Engineer: The target is a bacterial BRCT domain-containing protein, and the binder is a nanobody.

Target sequence: MPTHCPECNTRLIKTKKTEAIWRCPNGSCPSRRWRQILHYVSKSALDIESLGEKNVVALINAGLIRDSADIYKIKQEDLLKLERFADISARKLVKAVADKQAPPLHRFIYGLGIRHVGEQTAVDLADKFKNLASLGRATYSELIEVDGIGEVVAEAIVAWFASPANQKLLAKFEAYGVRPKSVISRTGELAGKSFVVTGHLESMGREQAAERVRELGGTFQSSVGKDTDYLVVGGNVGESKLKKARTLGTKQISEADLLKLLNR

Starting nanobody: EVQLVESGGGLVQPGGSLRLSCAASGFTFEYSSLSWVRQAPGKGLEWVATIYYDGSAKDYVDSVKGRFTISRDNAKKSLYLQMNSLRAEDTAVYYCAKTFYLSREIDSRGQGTLVTVSS

Computed backbone of the complex, before any changes:
């Protein structure tokens, strides 16, 4: 194992004795910076199609970007100075970035690359705290009270927002016009209700239905249990979930009934 | 720990000018967006202006555009509001505020400085 980062020569650390790997602590490390930008623009995060690995590397080498916020300052005229870009591709990149200035909050949180904060954790944080400001002021005690967030994740979140480098990053996002969408709670309709879908829905995909249920405060389950409030019955159903719902006394509703609940 | 101290308020005639100052400590001033908010008698808080961390961008409520100028000096950890062409409806207690990232929600504010515009 190297004792120093091969990119910036900073001494490697373990953040905890139980961790299997050594990490570069240098927030300015070119390797960390490159990976953080690629993560931010990735399909799972901000999904900025024109910013693949080759373009990100070219922009870093040209001095046009140093962190994820800098992508929002790129102008067409700057890109045209680079061999890789012509009028159409430069315009496409600038537009692709501009289309992502108001991302869903959970995608923005995931895109920040907070250690131990994966996609589902980012969704849970967005749902709990509603906007980035509330998350950034959350105490360790408030974070640990959230289901699915343990000590390691809570420590990582608190440390991330306490870091001056990350505070500067957030200030740059704000100055460059990035406005993640706040989560609007609609808690009265489906709060505390759980759903299972069986069969095929005509109006939407299974994941779309799950997302809409969650927006209204409900939960979406993969199997019928004692805590399931509704079984949504679509087309071409199997007997397994129907039999379990009858055994447990689970209320069965149609797709039309689900749509009424989702439309408020 | 966060301290924000406003000064420069007073009594001024309509059409006059005042310059408000805010001295800040206890946080990373140069990485913070800062705002002026005001409270007229019997009213709630009204956002007036925001200046971003490096001073490169500024936003104003429509009622003060062209009359007020927000500025900052990161070396002195100070925020300013130059108020020109003052009107009676500008009468309020003015607060210097540190806002949460990516929002206008107030994290911390000072005790305020009173501006009275009256003939």
């Amino acid at each position: 194992m190297p004792t120093h980062c091969p990119e910036c020569n900073t001494r490697l650390i373990k953040t905890k004795k139980t961790e299997a790997i050594w990490r570069c602590p240098n927030g300015s490390c070119p390797s960390r910076r490159w990976r953080q930008i690629l993560h931010y623009v990735s399909k799972s995060a901000l999904d900025i199609e024109s910013l693949g690995e080759k373009n990100v590397v070219a922009l870093i080498n040209a001095g046009l970007i140093r962190d994820s916020a800098d992508i929002y300052k790129i102008k067409q005229e700057d890109l045209l100075k680079l061999e890789r870009f012509a009028d159409i591709s430069a315009r496409k990149l600038v537009k692709a970035v501009a289309d992502k200035q108001a991302p869903p909050l959970h995608r923005f949180i995931y895109g920040l690359g907070i250690r131990h904060v994966g996609e589902q954790t980012a969704v849970d944080l967005a749902d709990k705290f509603k906007n980035l400001a509330s998350l950034g002021r959350a105490t360790y005690s408030e974070l640990i009270e959230v289901d699915g967030i343990g000590e390691v994740v809570a420590e990582a979140i608190v440390a991330w927002f306490a870091s001056p480098a990350n505070q500067k990053l957030l200030a740059k996002f704000e100055a460059y016009g990035v406005r993640p969408k706040s989560v609007i709670s609609r808690t009265g309709e489906l709060a505390g209700k759980s759903f299972v879908v069986t069969g095929h829905l005509e109006s939407m995909g299974r994941e779309q239905a799950a997302e809409r249920v969650r927006e209204l405060g409900g939960t979406f389950q993969s199997s019928v249990g004692k805590d399931t409030d509704y079984l949504v019955v679509g087309g071409n159903v199997g007997e397994s979930k129907l039999k379990k719902a009858r055994t447990l006394g689970t209320k069965q509703i149609s797709e039309a009934d689900l749509l009424k609940l989702l439309n408020r | 720990e966060v301290q924000l101290v406003e000064s420069g308020g007073g009594l001024v005639q309509p059409g006059g000018s005042l310059r408000l100052s805010c001295a800040a400590s206890g946080f990373t001033f140069e990485y913070s967006s800062l705002s002026w908010v005001r409270q007229a008698p019997g009213k709630g808080l009204e956002w007036v202006a925001t200046i971003y961390y490096d001073g490169s961008a500024k936003d104003y409520v429509d009622s003060v555009k062209g009359r007020f100028t927000i500025s900052r000096d990161n070396a002195k950890k100070s925020l300013y509001l130059q108020m020109n062409s003052l009107r009676a409806e500008d009468t309020a207690v003015y607060y210097c505020a540190k806002t949460f990232y990516l929002s206008r929600e107030i994290d911390s504010r000072g005790q305020g400085t009173l501006v009275t515009v009256s003939s």

Where is the site?

Analyst: It spans the target's helical surface around Leu132 to Arg137 and Pro164 to Tyr176, plus the loop from Gly177 to Pro180. Numbering is sequential along each chain, with no antibody scheme. All structures and binding effects here are computed, not measured, and may be mistaken.

Engineer: Take the binder swaps Y31W and F100Y. Tyr31 in CDR1 rests against target Pro164, Gln167 and Lys168, and Phe100 in CDR3 against target Ala133 and Arg137. Is the pair neutral for binding?

Analyst: No, it's predicted to be detrimental, and no reliable pose emerges. Both rings grow, so crowding is possible, but neither swap can be singled out.

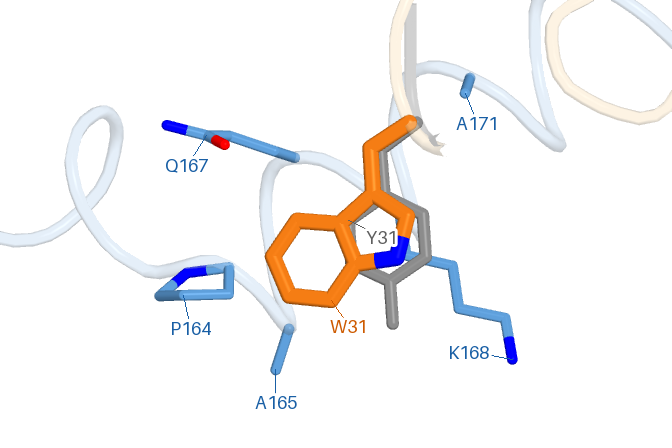
Y31W overlaid on the parent pose near target Pro164, Gln167 and Lys168, with the old side chain gray, the new one orange and the target blue. In every panel, a dashed line is a polar contact in that particular model; the text counts only contacts that most of the models share.

Engineer: Next are S33D and Y101F. Ser33 in CDR1 hydrogen-bonds to target Glu174, and Tyr101 in CDR3 touches target Gln167 and Leu170. Does this variant bind less well than the parent sequence?

Analyst: Yes, less well in the prediction, and its placement is uncertain. Aspartate may repel Glu174, though losing the tyrosine hydroxyl could also matter.

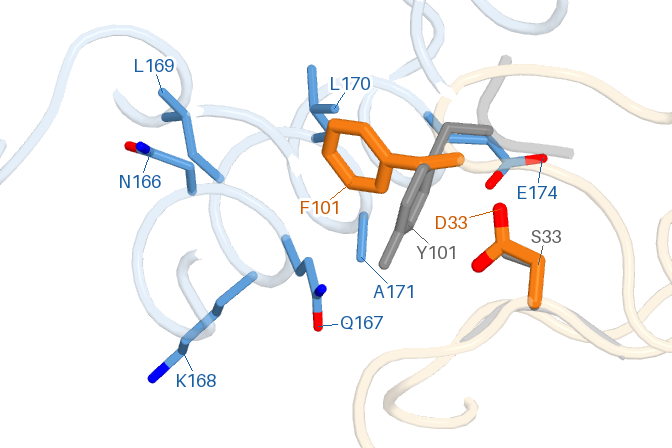
S33D and Y101F overlaid on the parent pose near target Gln167, Leu170 and Glu174.

Engineer: S33T changes that same partner of target Glu174, while A57R replaces a CDR2 alanine with no lasting contact. Tell me plainly whether they help or harm.

Analyst: They help, by a large predicted margin, and both enter the parent sequence. Thr33 keeps the hydrogen bond and also nestles against Glu174, plausibly through its extra methyl. Arg57 hydrogen-bonds to the backbone of target Ala175. Either or both could explain the gain.

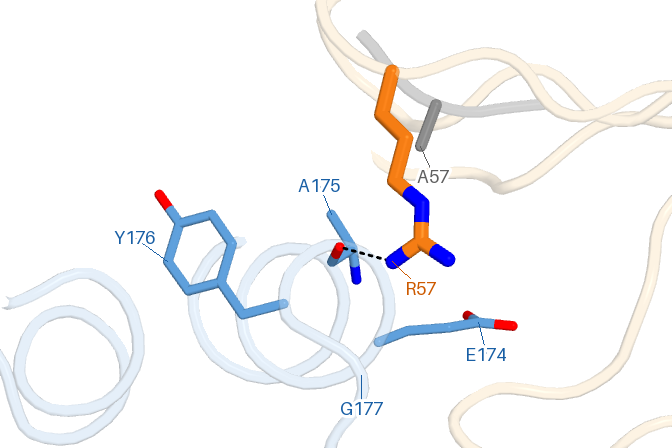
A57R beside target Glu174, Ala175, Tyr176 and Gly177.

Engineer: Leu102 in CDR3 sits against target Phe108, Leu132, Phe173, Glu174 and Pro180. Does L102G hurt binding?

Analyst: No, it's predicted to help, and it carries forward. Gly102 only grazes Glu174, but binder Tyr101 now meets target Arg179, and binder Ser103 hydrogen-bonds to target Arg137. Glycine probably lets the loop rearrange, with Tyr101 taking over some of the leucine's surface.

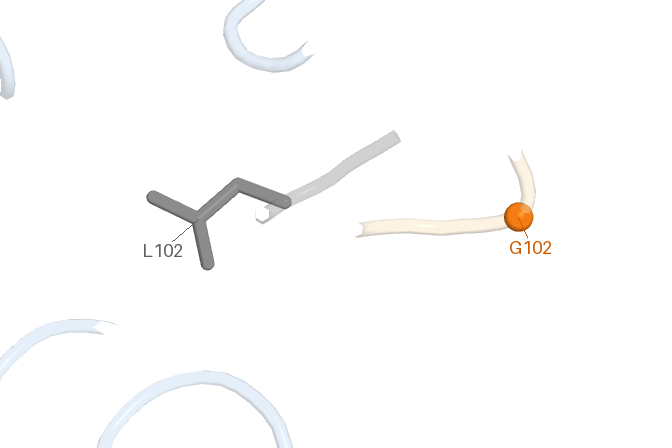
L102G, with the earlier binder overlaid on the variant's pose.

Engineer: Binder Tyr31 still lies along target Pro164, Gln167 and Lys168. Is Y31D a neutral change?

Analyst: No, it's modelled as highly detrimental, without a dependable pose. Despite the nearby lysine, a short carboxylate probably cannot replace the ring's broad packing.

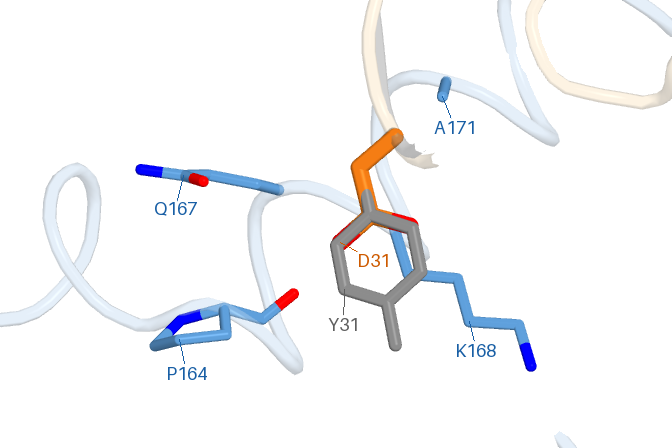
Y31D overlaid on the parent pose near target Pro164, Gln167 and Lys168.

Engineer: Then consider Y31F, at that same patch, with Y101W. Binder Tyr101 now contacts target Leu132, Glu174 and Val178 through Pro180, hydrogen-bonding to the Glu174 and Val178 backbone. Does this variant bind less well?

Analyst: Yes, it's expected to bind far less well. Phe31 keeps its neighbours. Trp101 reaches target Phe108, Leu170 and Phe173 but loses the tyrosine's hydrogen bonds, and binder Ser103 loses its bond to target Arg137. Extra hydrophobic contact seems a poor trade for those bonds, although Y31F may contribute.

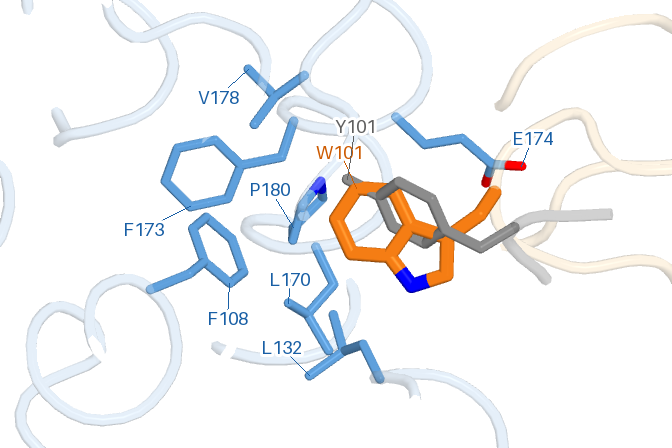
Y101W among target Phe108, Leu132, Leu170, Phe173 and Pro180.

Engineer: Y101V replaces that same bonded tyrosine, together with Y53R. Tyr53 in CDR2 covers target Ala171, Lys172 and Ala175 and hydrogen-bonds to target Tyr176. Plainly, do they help or harm?

Analyst: They harm predicted binding greatly, leaving the pose unresolved. Arginine may be repelled by Lys172, and valine lacks tyrosine's reach and hydroxyl. Their shares of the loss are unknown.

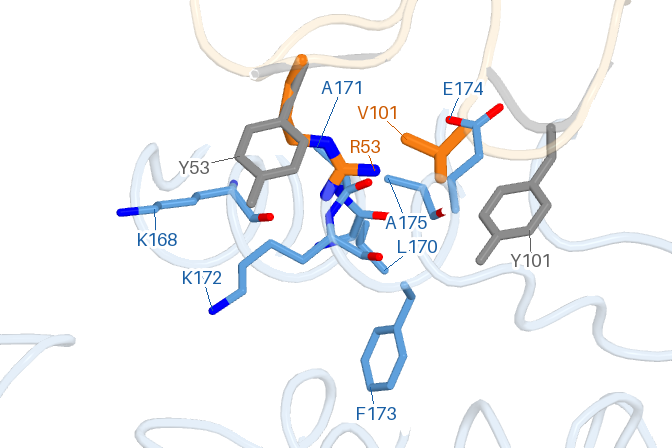
Y53R and Y101V overlaid on the parent pose near target Ala171, Lys172, Glu174 and Ala175.

Engineer: Does Y101H alone hurt, given the tyrosine's bonds to the target backbone at Glu174 and Val178?

Analyst: Yes, it hurts badly in the prediction, and there is no trustworthy pose. Histidine is aromatic and polar, but probably too short to bond where the hydroxyl does.

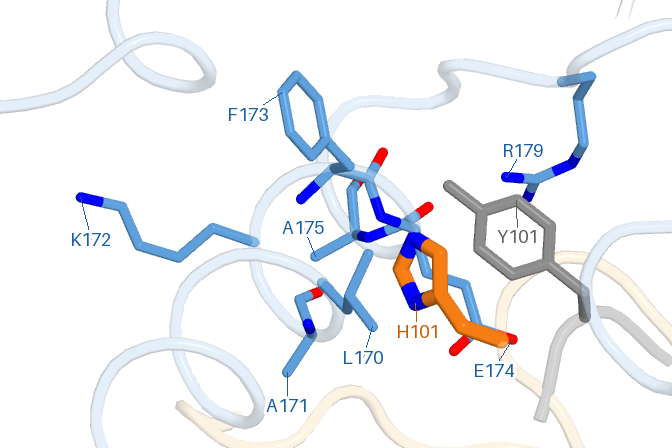
Y101H overlaid on the parent pose near target Phe173, Glu174 and Arg179.

Engineer: Binder Thr33 both touches and hydrogen-bonds to target Glu174. Is T33R neutral as far as binding goes?

Analyst: No, the computed effect is severely detrimental, and the placement is unsettled. Opposite charges might attract, but arginine is probably too bulky for a spot that accommodates serine or threonine.

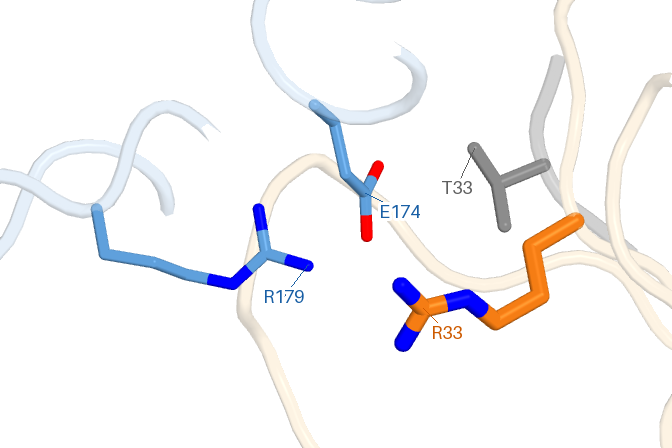
T33R with target Glu174 and Arg179.

Engineer: Now E105D with I106V, in CDR3. Glu105, originally salt-bridged to target Arg137, only brushes it in the parent sequence, and Ile106 has no stable target contact. Does this variant bind less well?

Analyst: No, it's predicted to bind better, so both swaps stay. Neither new residue holds a steady contact with the target, so the contacts don't explain the gain.

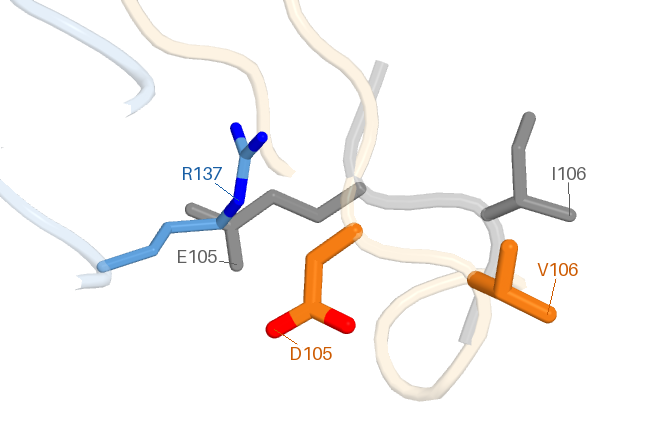
E105D and I106V with target Arg137.

Engineer: Binder Tyr31 now leans on target Pro164 and Lys168, and binder Phe100 on target Leu132, Ala133 and Leu170. Tell me whether Y31I with F100Y helps or harms.

Analyst: It harms, with a large predicted loss and no clear pose. Isoleucine lacks a flat face, and a hydroxyl at 100 may suit that nonpolar patch poorly. Both variants containing F100Y lose ground, but both also change position 31.

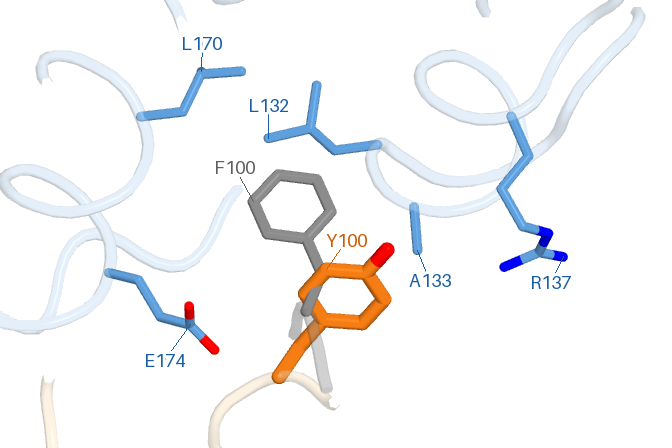
F100Y overlaid on the parent pose near target Leu132, Ala133 and Leu170.

Engineer: Y53T removes the ring over target Ala171, Lys172 and Ala175, and F100E the ring against target Leu132, Ala133 and Leu170. Do they hurt binding?

Analyst: Yes, predicted binding falls sharply, and the binder can't be placed with confidence. Burying a charge among leucines is usually costly, and threonine probably covers too little of the helix. Either could be responsible.

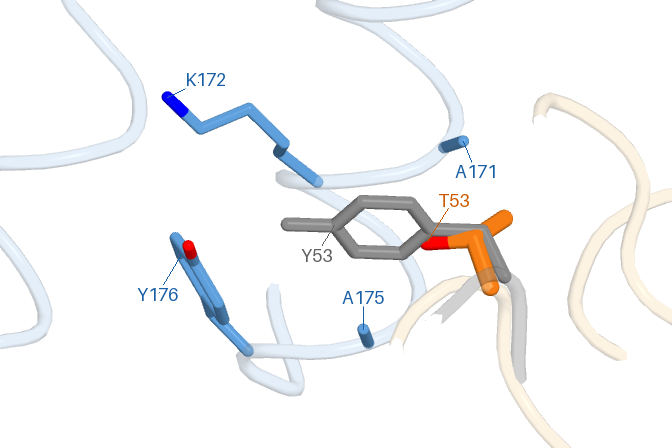
Y53T overlaid on the parent pose near target Ala171, Lys172, Ala175 and Tyr176.

Engineer: What about F100P with G102E? Binder Phe100 covers that nonpolar patch, while Gly102 hardly meets target Glu174. Is the change neutral?

Analyst: No, it's predicted to be very detrimental, with no convincing pose. Both swaps restrict the backbone, which may distort CDR3, and the new glutamate could repel Glu174.

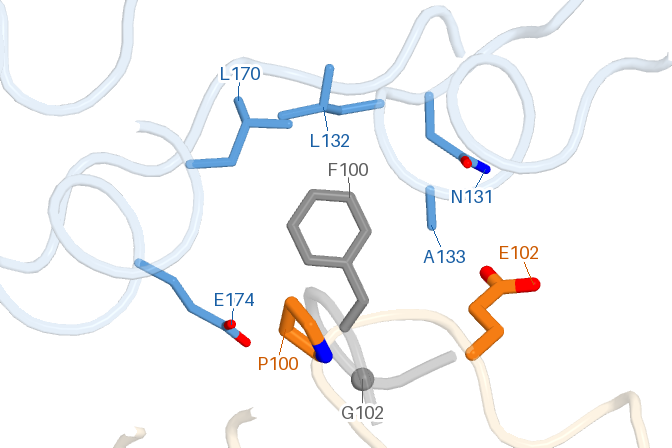
F100P and G102E overlaid on the parent pose near target Leu132, Ala133, Leu170 and Glu174.

Engineer: Y52K comes with F100W, again at that patch. Tyr52 in CDR2 lies against target Glu174 and Ala175 and hydrogen-bonds to target Arg179. Does this variant bind less well than the parent sequence?

Analyst: Yes, far less well as modelled, and its pose is doubtful. Lysine would bring positive charge near Arg179, and tryptophan may overfill the patch, but the effects can't be separated.

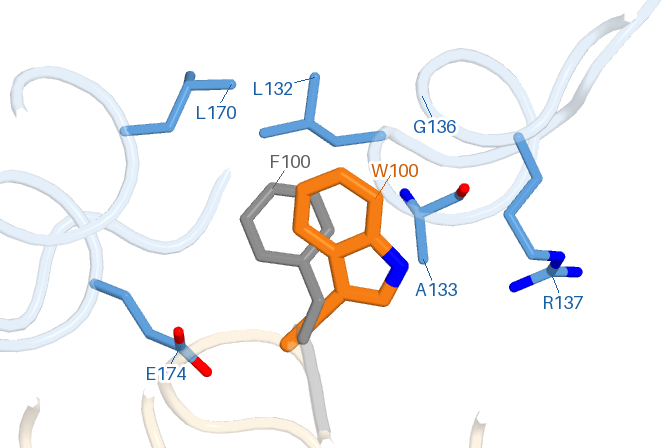
F100W overlaid on the parent pose near target Leu132, Ala133, Arg137 and Leu170.

Engineer: Y31F alters the ring on target Pro164 and Lys168, and Y53A replaces the one bonded to target Tyr176. Does that hurt?

Analyst: Yes, it's expected to hurt a great deal, and no firm pose results. Alanine gives up both ring and hydroxyl, a plausible cause, but Y31F never appears alone, so its cost is unknown.

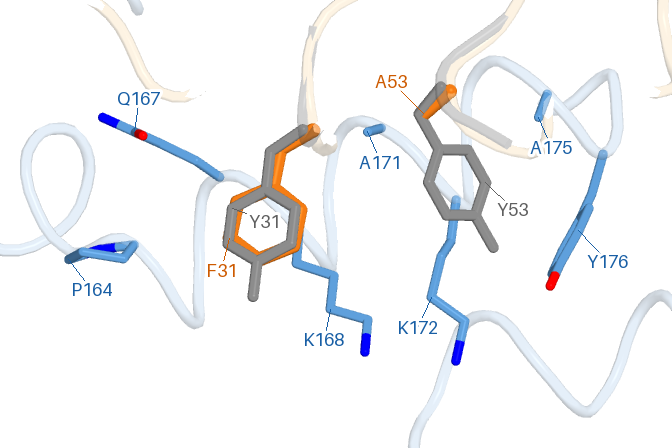
Y31F and Y53A overlaid on the parent pose near target Pro164, Lys168, Lys172 and Tyr176.

Engineer: Which design comes out best overall?

Analyst: The one carrying S33T, A57R, L102G, E105D and I106V. It is predicted to bind far better than the start, with a confidently modelled interface.

Final nanobody: EVQLVESGGGLVQPGGSLRLSCAASGFTFEYSTLSWVRQAPGKGLEWVATIYYDGSRKDYVDSVKGRFTISRDNAKKSLYLQMNSLRAEDTAVYYCAKTFYGSRDVDSRGQGTLVTVSS

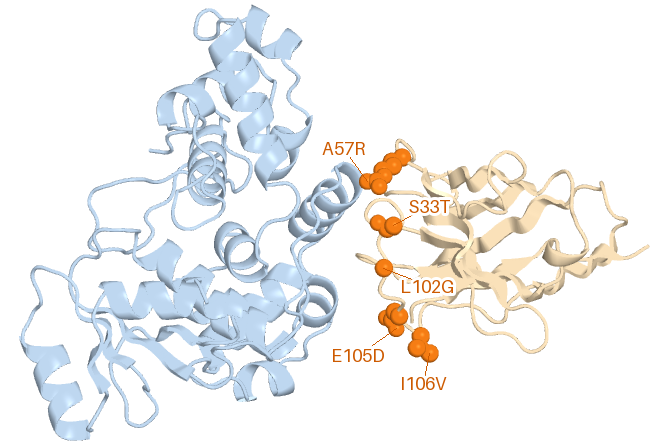
The final complex, with the target pale blue, the binder pale orange and side chains that differ from the start as orange spheres.

Engineer: So what does this target want from a binder?

Analyst: The predictions favor aromatic packing along its helices, with hydrogen bonds around target Glu174. That means binder tyrosines at 31, 52 and 53, phenylalanine at 100 against the target's leucines, and tyrosine at 101 to reach its backbone. Position 33 suits a small hydroxyl side chain such as threonine, and glycine at 102 seems to let Tyr101 and Ser103 settle into place.

Binder Arg57 is less certain, since it arrives with Thr33 and ends up near the like charge of target Arg179. The shorter pair at 105 and 106 is favored for no visible reason.

The predictions argue most directly against aspartate at 31, arginine at 33 and histidine at 101. Paired swaps also caution against replacing the rings at 52, 53 and 100, or placing acids near target Glu174.